The starting design is an 89-residue minibinder that lays its first helix across a bacterial BolA family transcriptional regulator. That helix meets both helical and strand residues of the target, while the second helix adds contacts alongside it.

Target sequence: MTFGEIRERIERELGEGTKAHIEGMPGVTADHVQGLIVSPQFEGKTMIACHRMVMQLFNTEIASNELHAFTFKTFTPEQYEQQFQQISVPGKG

Starting design: QKKKKKNISIAYYKMFIYNLLVDLEELVEQPNVDDEALMEFAEEILEEIEKAEEEMEEEDATEQERRKLEELKELAEEIIERIKKRMKQ

Co-folded model of the target and the binder:
């Protein structure tokens, strides 16, 4: 699977407001895929449920070894803002 | 009885469990995370490991597949011991 195919399936299947950032690791010959997934569909869900929601989209490709190494983080939009808003420039003084 | 309603492979379980353990280990390093919530998450991961073990017996998994799952189980048990030590502090 290409990175674009992975991103598109996640964004399509998890619905409106979902953003997936999918990339590989340079210098590695094996296909290692990393993801950061932000979706309103994760609101109110446990971490294991969020991981299951993503993993089940790829059951066939995982079984065929077409998707071999895929790691990812899941965030609600609020979690993403909290995690990454804290990195913005703190005060100019 | 459990005929073919299952689309989940041994490869799926290994990838799923690994991702969950990465998240659990990161949370254990955060001092403000509730210990009981960590244990609940850890126990859910052990349930997935048990399901993977059952799948390996039913599908006659290779030795390499069994060893990889055993490594994940050992990691889970090590993290659980760290949570337990935290709870005693």
């Amino acid at each position: 699977m290409t990175f674009g195919e992975i991103r598109e399936r996640i964004e399509r299947e998890l619905g409106e407001g979902t953003k997936a950032h999918i990339e590989g690791m340079p210098g590695v010959t094996a296909d290692h895929v990393q993801g950061l997934i932000v979706s309103p569909q994760f609101e109110g869900k446990t971490m294991i449920a969020c991981h299951r929601m993503v993993m089940q989209l790829f059951n066939t490709e995982i079984a065929s070894n077409e998707l071999h190494a895929f790691t990812f983080k899941t965030f609600t939009p609020e979690q993403y803002e909290q995690q990454f808003q804290q990195i913005s420039v703190p005060g100019k003084g | 009885q459990k005929k073919k309603k299952k689309n989940i492979s041994i490869a799926y379980y290994k990838m799923f469990i690994y991702n969950l353990l990465v998240d659990l280990e990161e949370l254990v390093e955060q001092p403000n995370v509730d210990d009981e919530a960590l244990m609940e998450f850890a126990e859910e991961i052990l349930e997935e490991i048990e399901k993977a073990e059952e799948e390996m017996e039913e599908e006659d998994a290779t030795e390499q597949e069994r060893r990889k799952l055993e490594e994940l189980k050992e990691l889970a048990e090590e993290i659980i011991e760290r949570i337990k030590k935290r709870m005693k502090q």

All structures and outcomes here are computed rather than measured, with each shift in binding reflecting how a model rates the variant's interface. Every change is made in the binder, and each trial is compared with the current lead, initially the starting design.

## Trial 1: positions 7, 16 and 19

What does p.Asn7Asp + p.Phe16Tyr + p.Asn19Ser do? Binder Asn7 grazes target Asn59, and Phe16 rests against target Ile48, His51, Arg52 and Met55. Binder Asn19 touches target His51 and Thr71 and hydrogen-bonds to the backbone of Phe70 and Phe72.

Prediction: A large loss, with no reliable placement of the binder. The tyrosine hydroxyl may fit poorly in a snug site, but the changes cannot be separated.

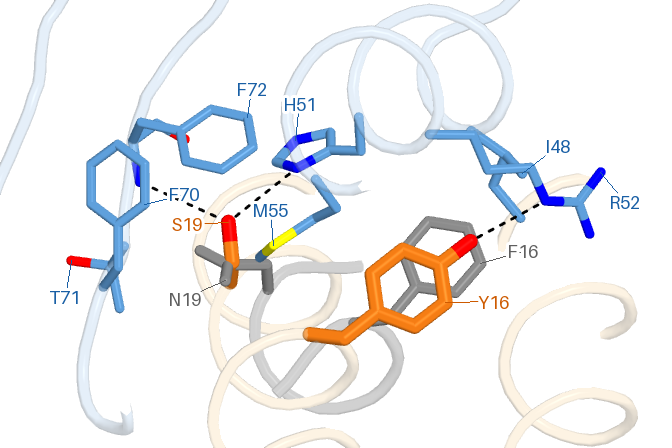
Binder p.Asn19Ser and p.Phe16Tyr near target His51, Met55 and Phe70, with old side chains gray, new ones orange and target residues blue. These views use one predicted model apiece and draw its polar contacts as dashes; a bond that most other predictions lack is treated as absent in the text.

## Trial 2: positions 12, 15 and 20

How does p.Tyr12Phe + p.Met15Gln + p.Leu20Ala fare? Binder Tyr12 contacts target Met55, Asn59 and Ile62; Met15 lies against target Met55, Ile62, His68 and Phe70; and Leu20 meets target Ile48 and His51.

Prediction: This is a poorer predicted binder. Phe12 touches target Met55 and Gln56, Ala20 hardly reaches its partners, and Gln15 keeps only target Ile62 and His68. A polar amide probably replaces methionine badly in this greasy patch.

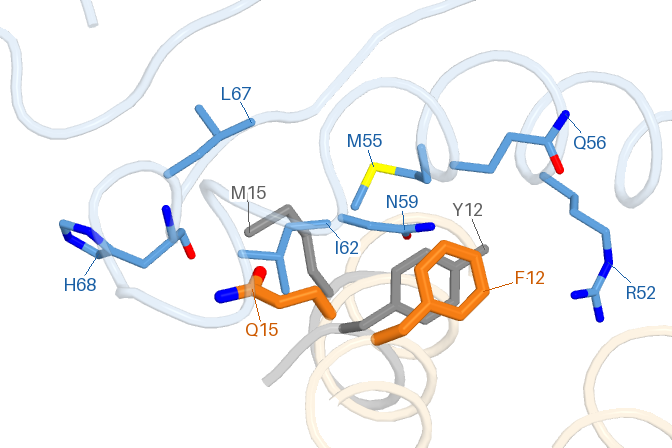
Binder p.Met15Gln and p.Tyr12Phe near target Met55, Ile62 and His68.

## Trial 3: positions 15 and 22

What follows from p.Met15Asp + p.Val22Met? Binder Met15 sits among target Met55, Ile62, His68 and Phe70, while Val22 only brushes target Lys73.

Prediction: The calculation strongly disfavors the pair and finds no trustworthy arrangement. Burying a charged aspartate among nonpolar side chains is the likelier cause.

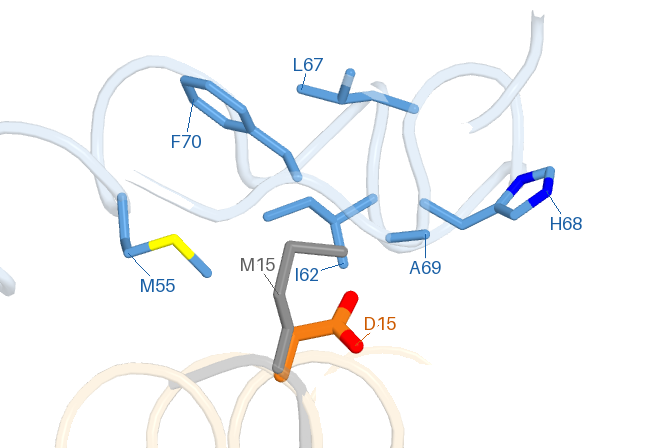
Binder p.Met15Asp near target Met55, Ile62 and Phe70.

## Trial 4: positions 12 and 20

What is the effect of p.Tyr12Val + p.Leu20Met? Binder Tyr12 covers target Met55, Asn59 and Ile62, and Leu20 leans on target Ile48 and His51.

Prediction: The predicted effect is strongly negative, and the binder's position becomes uncertain. Both replacements are hydrophobic, so shape may be the issue: valine lacks a ring's reach and is less at home in a helix.

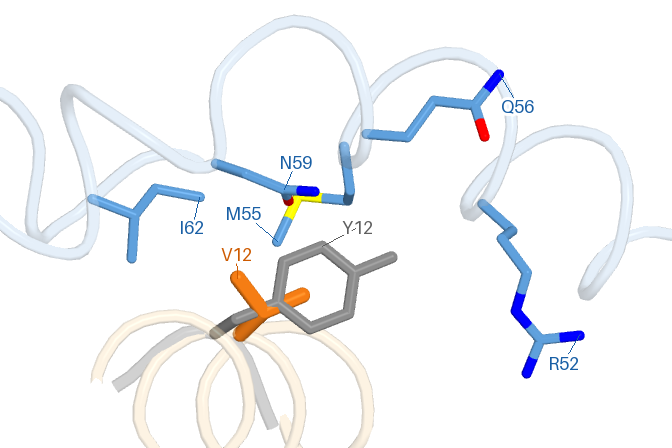
Binder p.Tyr12Val near target Met55, Asn59 and Ile62.

## Trial 5: positions 15, 23 and 48

Where does p.Met15Lys + p.Asp23Lys + p.Glu48Asp lead? Binder Met15 occupies the patch around target Met55 and Phe70. Binder Asp23 touches target Met47, hydrogen-bonds to His51 and forms a salt bridge with Lys73, while binder Glu48 pairs with target Arg52.

Prediction: A much poorer predicted binder results, without a dependable binding position. Lys15 would bring charge into a nonpolar site, and Lys23 could repel target Lys73.

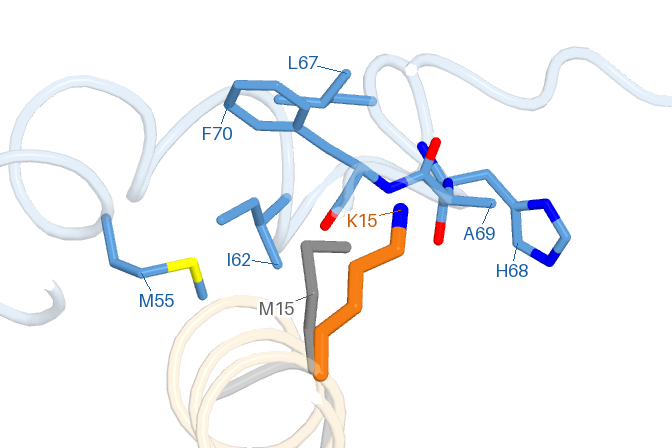
Binder p.Met15Lys, laid onto the earlier design's pose, near target Met55, Ile62 and Phe70.

## Trial 6: positions 19 and 23

What happens with p.Asn19Ser + p.Asp23Trp? Binder Asn19 bonds to the target backbone at Phe70 and Phe72, and Asp23 engages target Met47, His51 and Lys73.

Prediction: A gain, and this variant becomes the current lead. Trp23 spreads over target Met47, His51, Lys73, Thr74 and Phe75. Ser19 hydrogen-bonds to target His51 and keeps the Phe72 backbone bond. The broad ring plausibly outweighs the lost salt bridge, with serine taking over the bond to histidine, though neither change is tested alone.

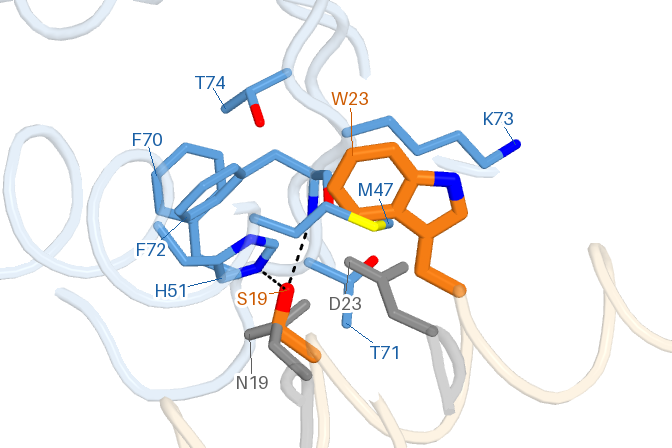
Binder p.Asp23Trp and p.Asn19Ser near target Met47, His51, Phe72 and Lys73.

## Trial 7: positions 16 and 44

How does the lead respond to p.Phe16Trp + p.Glu44Leu? Binder Phe16 contacts target His51, Arg52 and Met55, and Glu44, on the second helix, touches target Ile48.

Prediction: The pair is heavily disfavored by the calculation, which cannot settle on a complex. Tryptophan may be too bulky here, echoing the tyrosine in trial 1, although Leu44 could contribute.

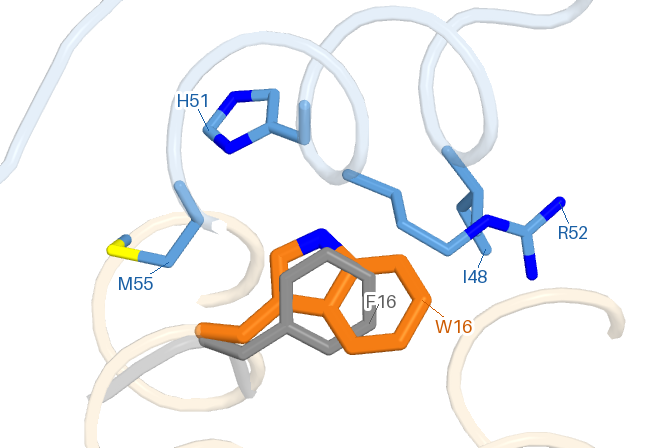
Binder p.Phe16Trp near target His51, Arg52 and Met55.

## Trial 8: positions 8 and 12

What comes of p.Ile8Glu + p.Tyr12Phe? Binder Ile8, in a loop, touches target Ala63, and Tyr12 now rests on target Met55 and Asn59.

Prediction: This is a better predicted binder, and both changes are carried forward. Glu8 has no consistent partner, and Phe12 keeps target Met55, so the contacts do not explain the gain. The result suggests that Phe12 was not the main problem in trial 2.

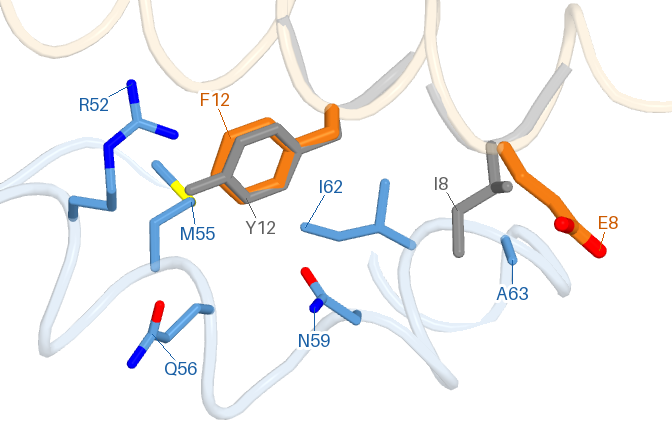
Binder p.Tyr12Phe and p.Ile8Glu near target Met55, Asn59 and Ala63.

## Trial 9: positions 20 and 23

What does p.Leu20Asn + p.Trp23Leu bring? Binder Leu20 adjoins target Ile48 and His51, while Trp23 spans target Met47, His51 and Lys73 through Phe75.

Prediction: The predicted loss is large. Asn20 retains the same neighbors, but Leu23 reaches only target Met47. Giving up the ring's coverage of the strand probably matters, and polar asparagine may suit target Ile48 poorly.

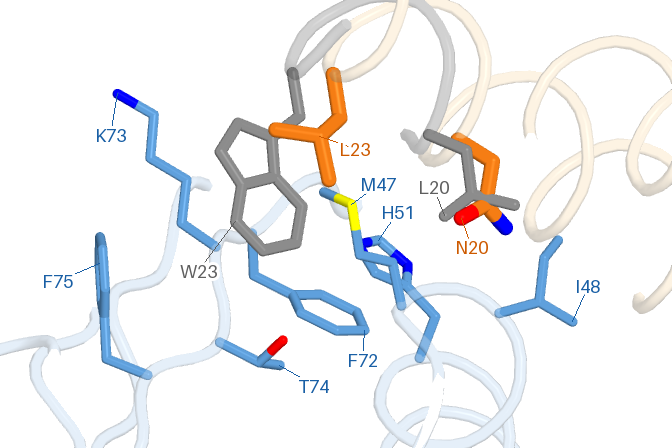
Binder p.Trp23Leu and p.Leu20Asn near target Met47, Ile48, His51 and Lys73.

## Trial 10: positions 12 and 18

How does p.Phe12Ser + p.Tyr18Leu compare? Binder Phe12 lies on target Met55, and Tyr18 on target Thr71.

Prediction: It is a far poorer predicted binder. Ser12 hydrogen-bonds to target Asn59 but leaves Met55, and Leu18 has no lasting target contact. The new bond apparently cannot repay the loss of aromatic packing.

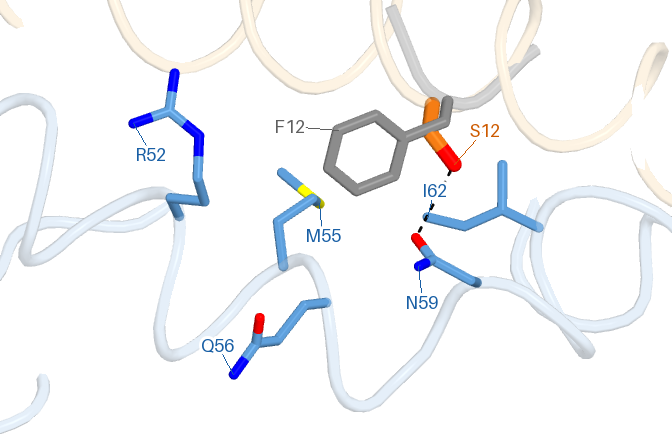
Binder p.Phe12Ser near target Met55 and Asn59.

## Trial 11: positions 12 and 16

What about p.Phe12Ile + p.Phe16Asp? Both binder rings touch target Met55, and Phe16 also meets target His51 and Arg52.

Prediction: The effect is sharply negative. Ile12 touches target Asn59, while Asp16 hydrogen-bonds to target His51 and forms a salt bridge with Arg52. Neither covers target Met55, and that lost hydrophobic contact likely outweighs the polar additions.

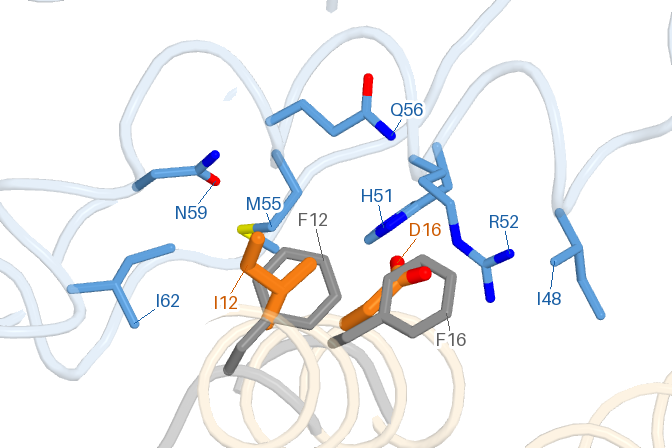
Binder p.Phe16Asp and p.Phe12Ile near target His51, Arg52, Met55 and Asn59.

## Trial 12: positions 15 and 20

What results from p.Met15Phe + p.Leu20Pro? Binder Met15 nestles among target Met55, Ile62, Leu67, His68 and Phe70, and Leu20 contacts target Ile48 and His51.

Prediction: The calculation disfavors this by a wide margin. Phe15 misses target Leu67 and Phe70, perhaps because a rigid ring cannot follow methionine's path. Pro20 keeps its neighbors but lacks a backbone amide hydrogen, so it may distort the binding helix.

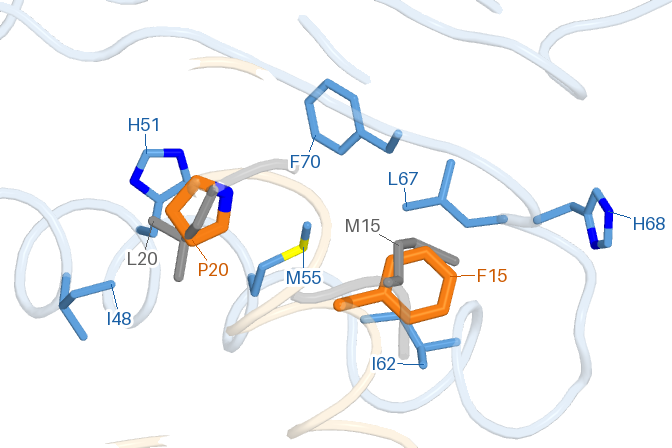
Binder p.Met15Phe and p.Leu20Pro near target Ile48, His51, Met55 and Phe70.

## Trial 13: positions 16, 20 and 32

What does p.Phe16Leu + p.Leu20Ala + p.Asn32Glu do? Binder Phe16 meets target His51, Arg52 and Met55, Leu20 meets target Ile48 and His51, and Asn32 has no regular partner.

Prediction: The predicted effect is roughly neutral, and the current lead stays. Leu16 keeps target His51 and Arg52, Ala20 makes only faint contact, and Glu32 remains unengaged. New contacts from binder Glu44 to target Thr46 and from binder Ile45 to target Ile48 may compensate. Smaller nonpolar residues seem tolerable here.

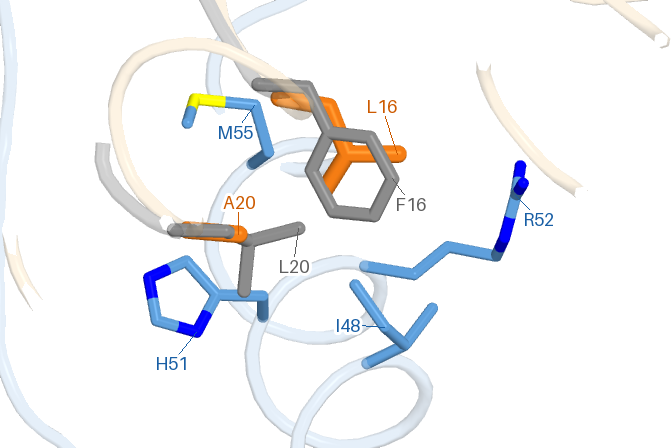
Binder p.Phe16Leu and p.Leu20Ala near target Ile48, His51 and Arg52.

## Trial 14: positions 20, 23 and 44

How does p.Leu20Lys + p.Trp23Phe + p.Glu44Asn fare? Binder Leu20 and Glu44 both touch target Ile48, Leu20 also meets target His51, and Trp23 stretches from target Met47 to Phe75.

Prediction: A steep loss, with no credible docking. Lysine would put charge beside target Ile48, and phenylalanine offers less surface than tryptophan; either could be responsible.

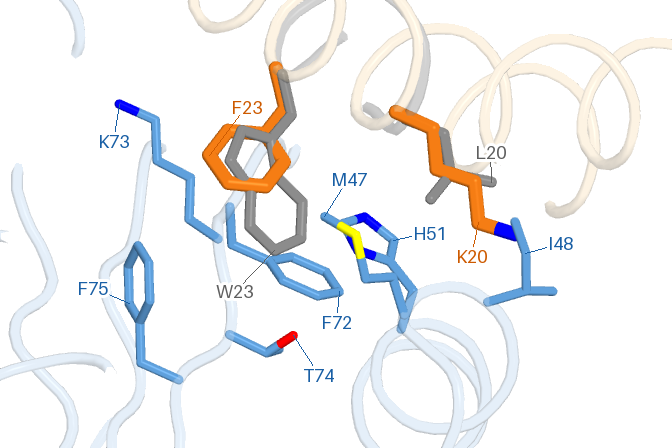
Binder p.Trp23Phe and p.Leu20Lys, laid onto the earlier design's pose, near target Met47, Ile48 and Lys73.

## Trial 15: positions 12 and 20

What follows from p.Phe12Gln + p.Leu20Ser? Binder Phe12 covers target Met55, and Leu20 lies against target Ile48 and His51.

Prediction: The predicted effect is negative. Gln12 moves to target Asn59 and bonds to its backbone, while Ser20 keeps only target His51. Again, polar contact seems a poor trade for hydrophobic cover.

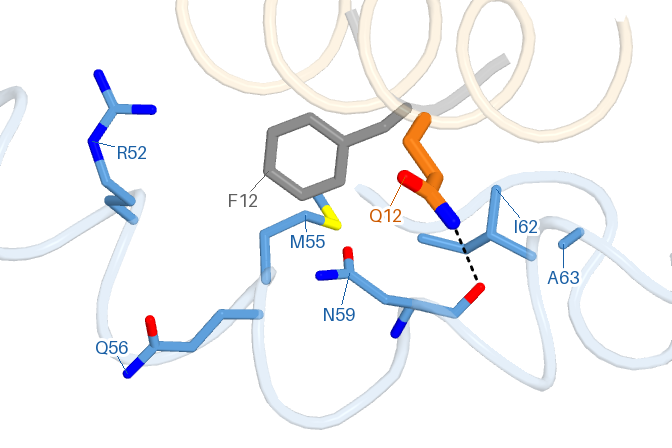
Binder p.Phe12Gln near target Met55 and Asn59.

## Trial 16: positions 15, 20 and 44

What happens with p.Met15His + p.Leu20Phe + p.Glu44Asp? Binder Met15 reaches target Met55, Ile62, Leu67, His68 and Phe70, while Leu20 and Glu44 flank target Ile48.

Prediction: The variant is disfavored by the calculation. His15 bonds to the target backbone at Leu67 and His68 but loses Phe70. Phe20 adds target Met47, and Asp44 keeps target Ile48. Target Phe70 also drops out with glutamine and phenylalanine at binder position 15, suggesting that methionine's reach is useful.

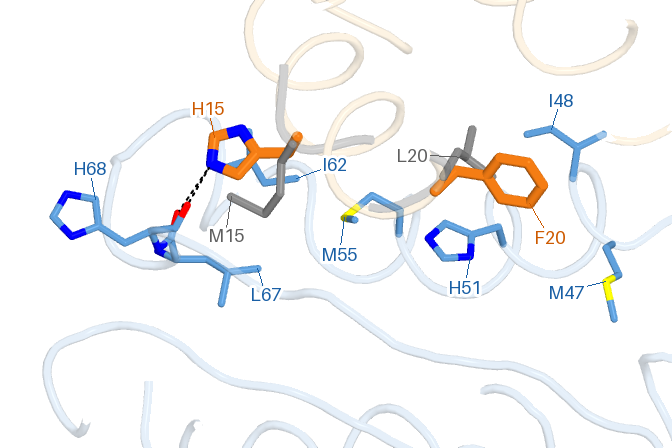
Binder p.Met15His and p.Leu20Phe near target Met47, Ile48, Met55 and His68.

## Trial 17: positions 14, 44 and 61

Where does p.Lys14Arg + p.Glu44Gly + p.Ala61Gly lead? Binder Lys14 and Ala61 have no stable target contacts, and Glu44 touches target Ile48.

Prediction: The calculation favors this variant, which becomes the current lead. Arg14 and Gly61 stay unengaged, and Gly44 only skims target Ile48. Removing a charge beside that isoleucine might help, but the contacts offer no clear explanation.

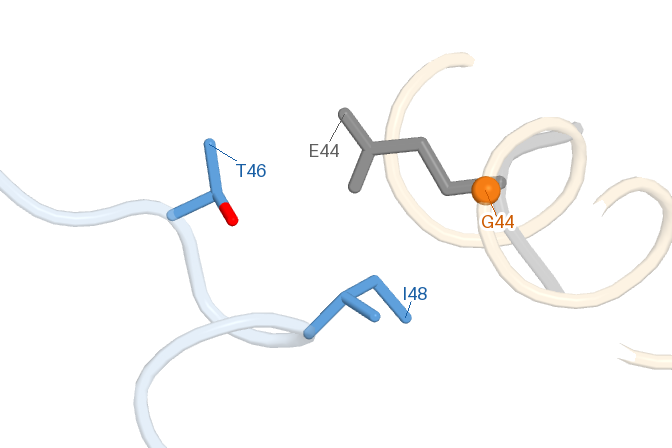
Binder p.Glu44Gly near target Thr46 and Ile48.

## Trial 18: positions 26 and 27

What is the effect of p.Glu26Ala + p.Leu27Phe? Binder Glu26 forms a salt bridge with target Lys73, and Leu27 lightly touches target Met47.

Prediction: This is a much poorer predicted binder. Phe27 settles against target Met47, but Ala26 scarcely reaches target Lys73, and binder Met15 loses target Phe70. The missing salt bridge is a plausible cause, though the larger ring may also shift the helix.

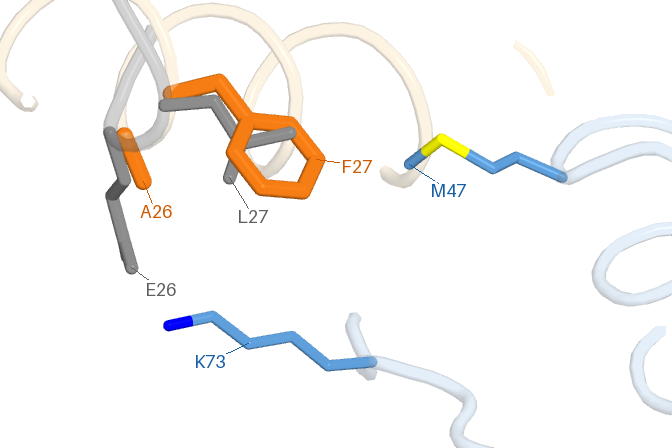
Binder p.Leu27Phe and p.Glu26Ala near target Met47 and Lys73.

## The final design

The best design overall comes from trial 17 and carries p.Ile8Glu + p.Tyr12Phe + p.Lys14Arg + p.Asn19Ser + p.Asp23Trp + p.Glu44Gly + p.Ala61Gly. It is a far better predicted binder than the start, with a confidently modelled interface in which binder Glu8 now pairs with target Arg52.

Final design: QKKKKKNESIAFYRMFIYSLLVWLEELVEQPNVDDEALMEFAEGILEEIEKAEEEMEEEDGTEQERRKLEELKELAEEIIERIKKRMKQ

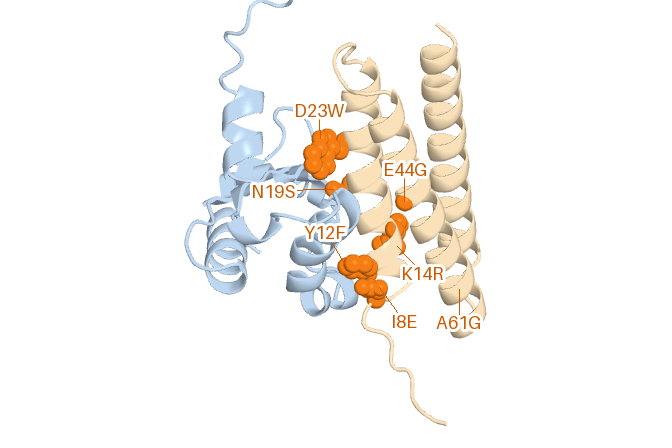
The whole final complex, with the target pale blue, the binder pale orange and side chains that differ from the start as orange spheres.

## What this target wants

Because the changes came in groups, these preferences are inferences. The predictions favor a largely hydrophobic face on the binder's first helix: an aromatic ring at position 12 over target Met55, flexible methionine at 15 reaching target Ile62 and Phe70, and tryptophan at 23 spanning target Met47, His51 and the strand from Lys73 to Phe75. Phe16 and Leu20 complete that face, although leucine and alanine there are tolerated in one combination.

The favored polar contacts are serine at binder position 19, alongside Trp23, bonding to target His51 and the Phe72 backbone, and the glutamates at 26 and 48 pairing with target Lys73 and Arg52. Tyr18 is worth keeping against target Thr71, while position 44 can do without a side chain.

The predictions argue against charge at binder positions 15, 16 and 20, rings larger than phenylalanine at 16, nonaromatic residues at 12, shrinking Trp23, and proline within the binding helix. In these trials, new hydrogen bonds generally fail to make up for lost hydrophobic packing.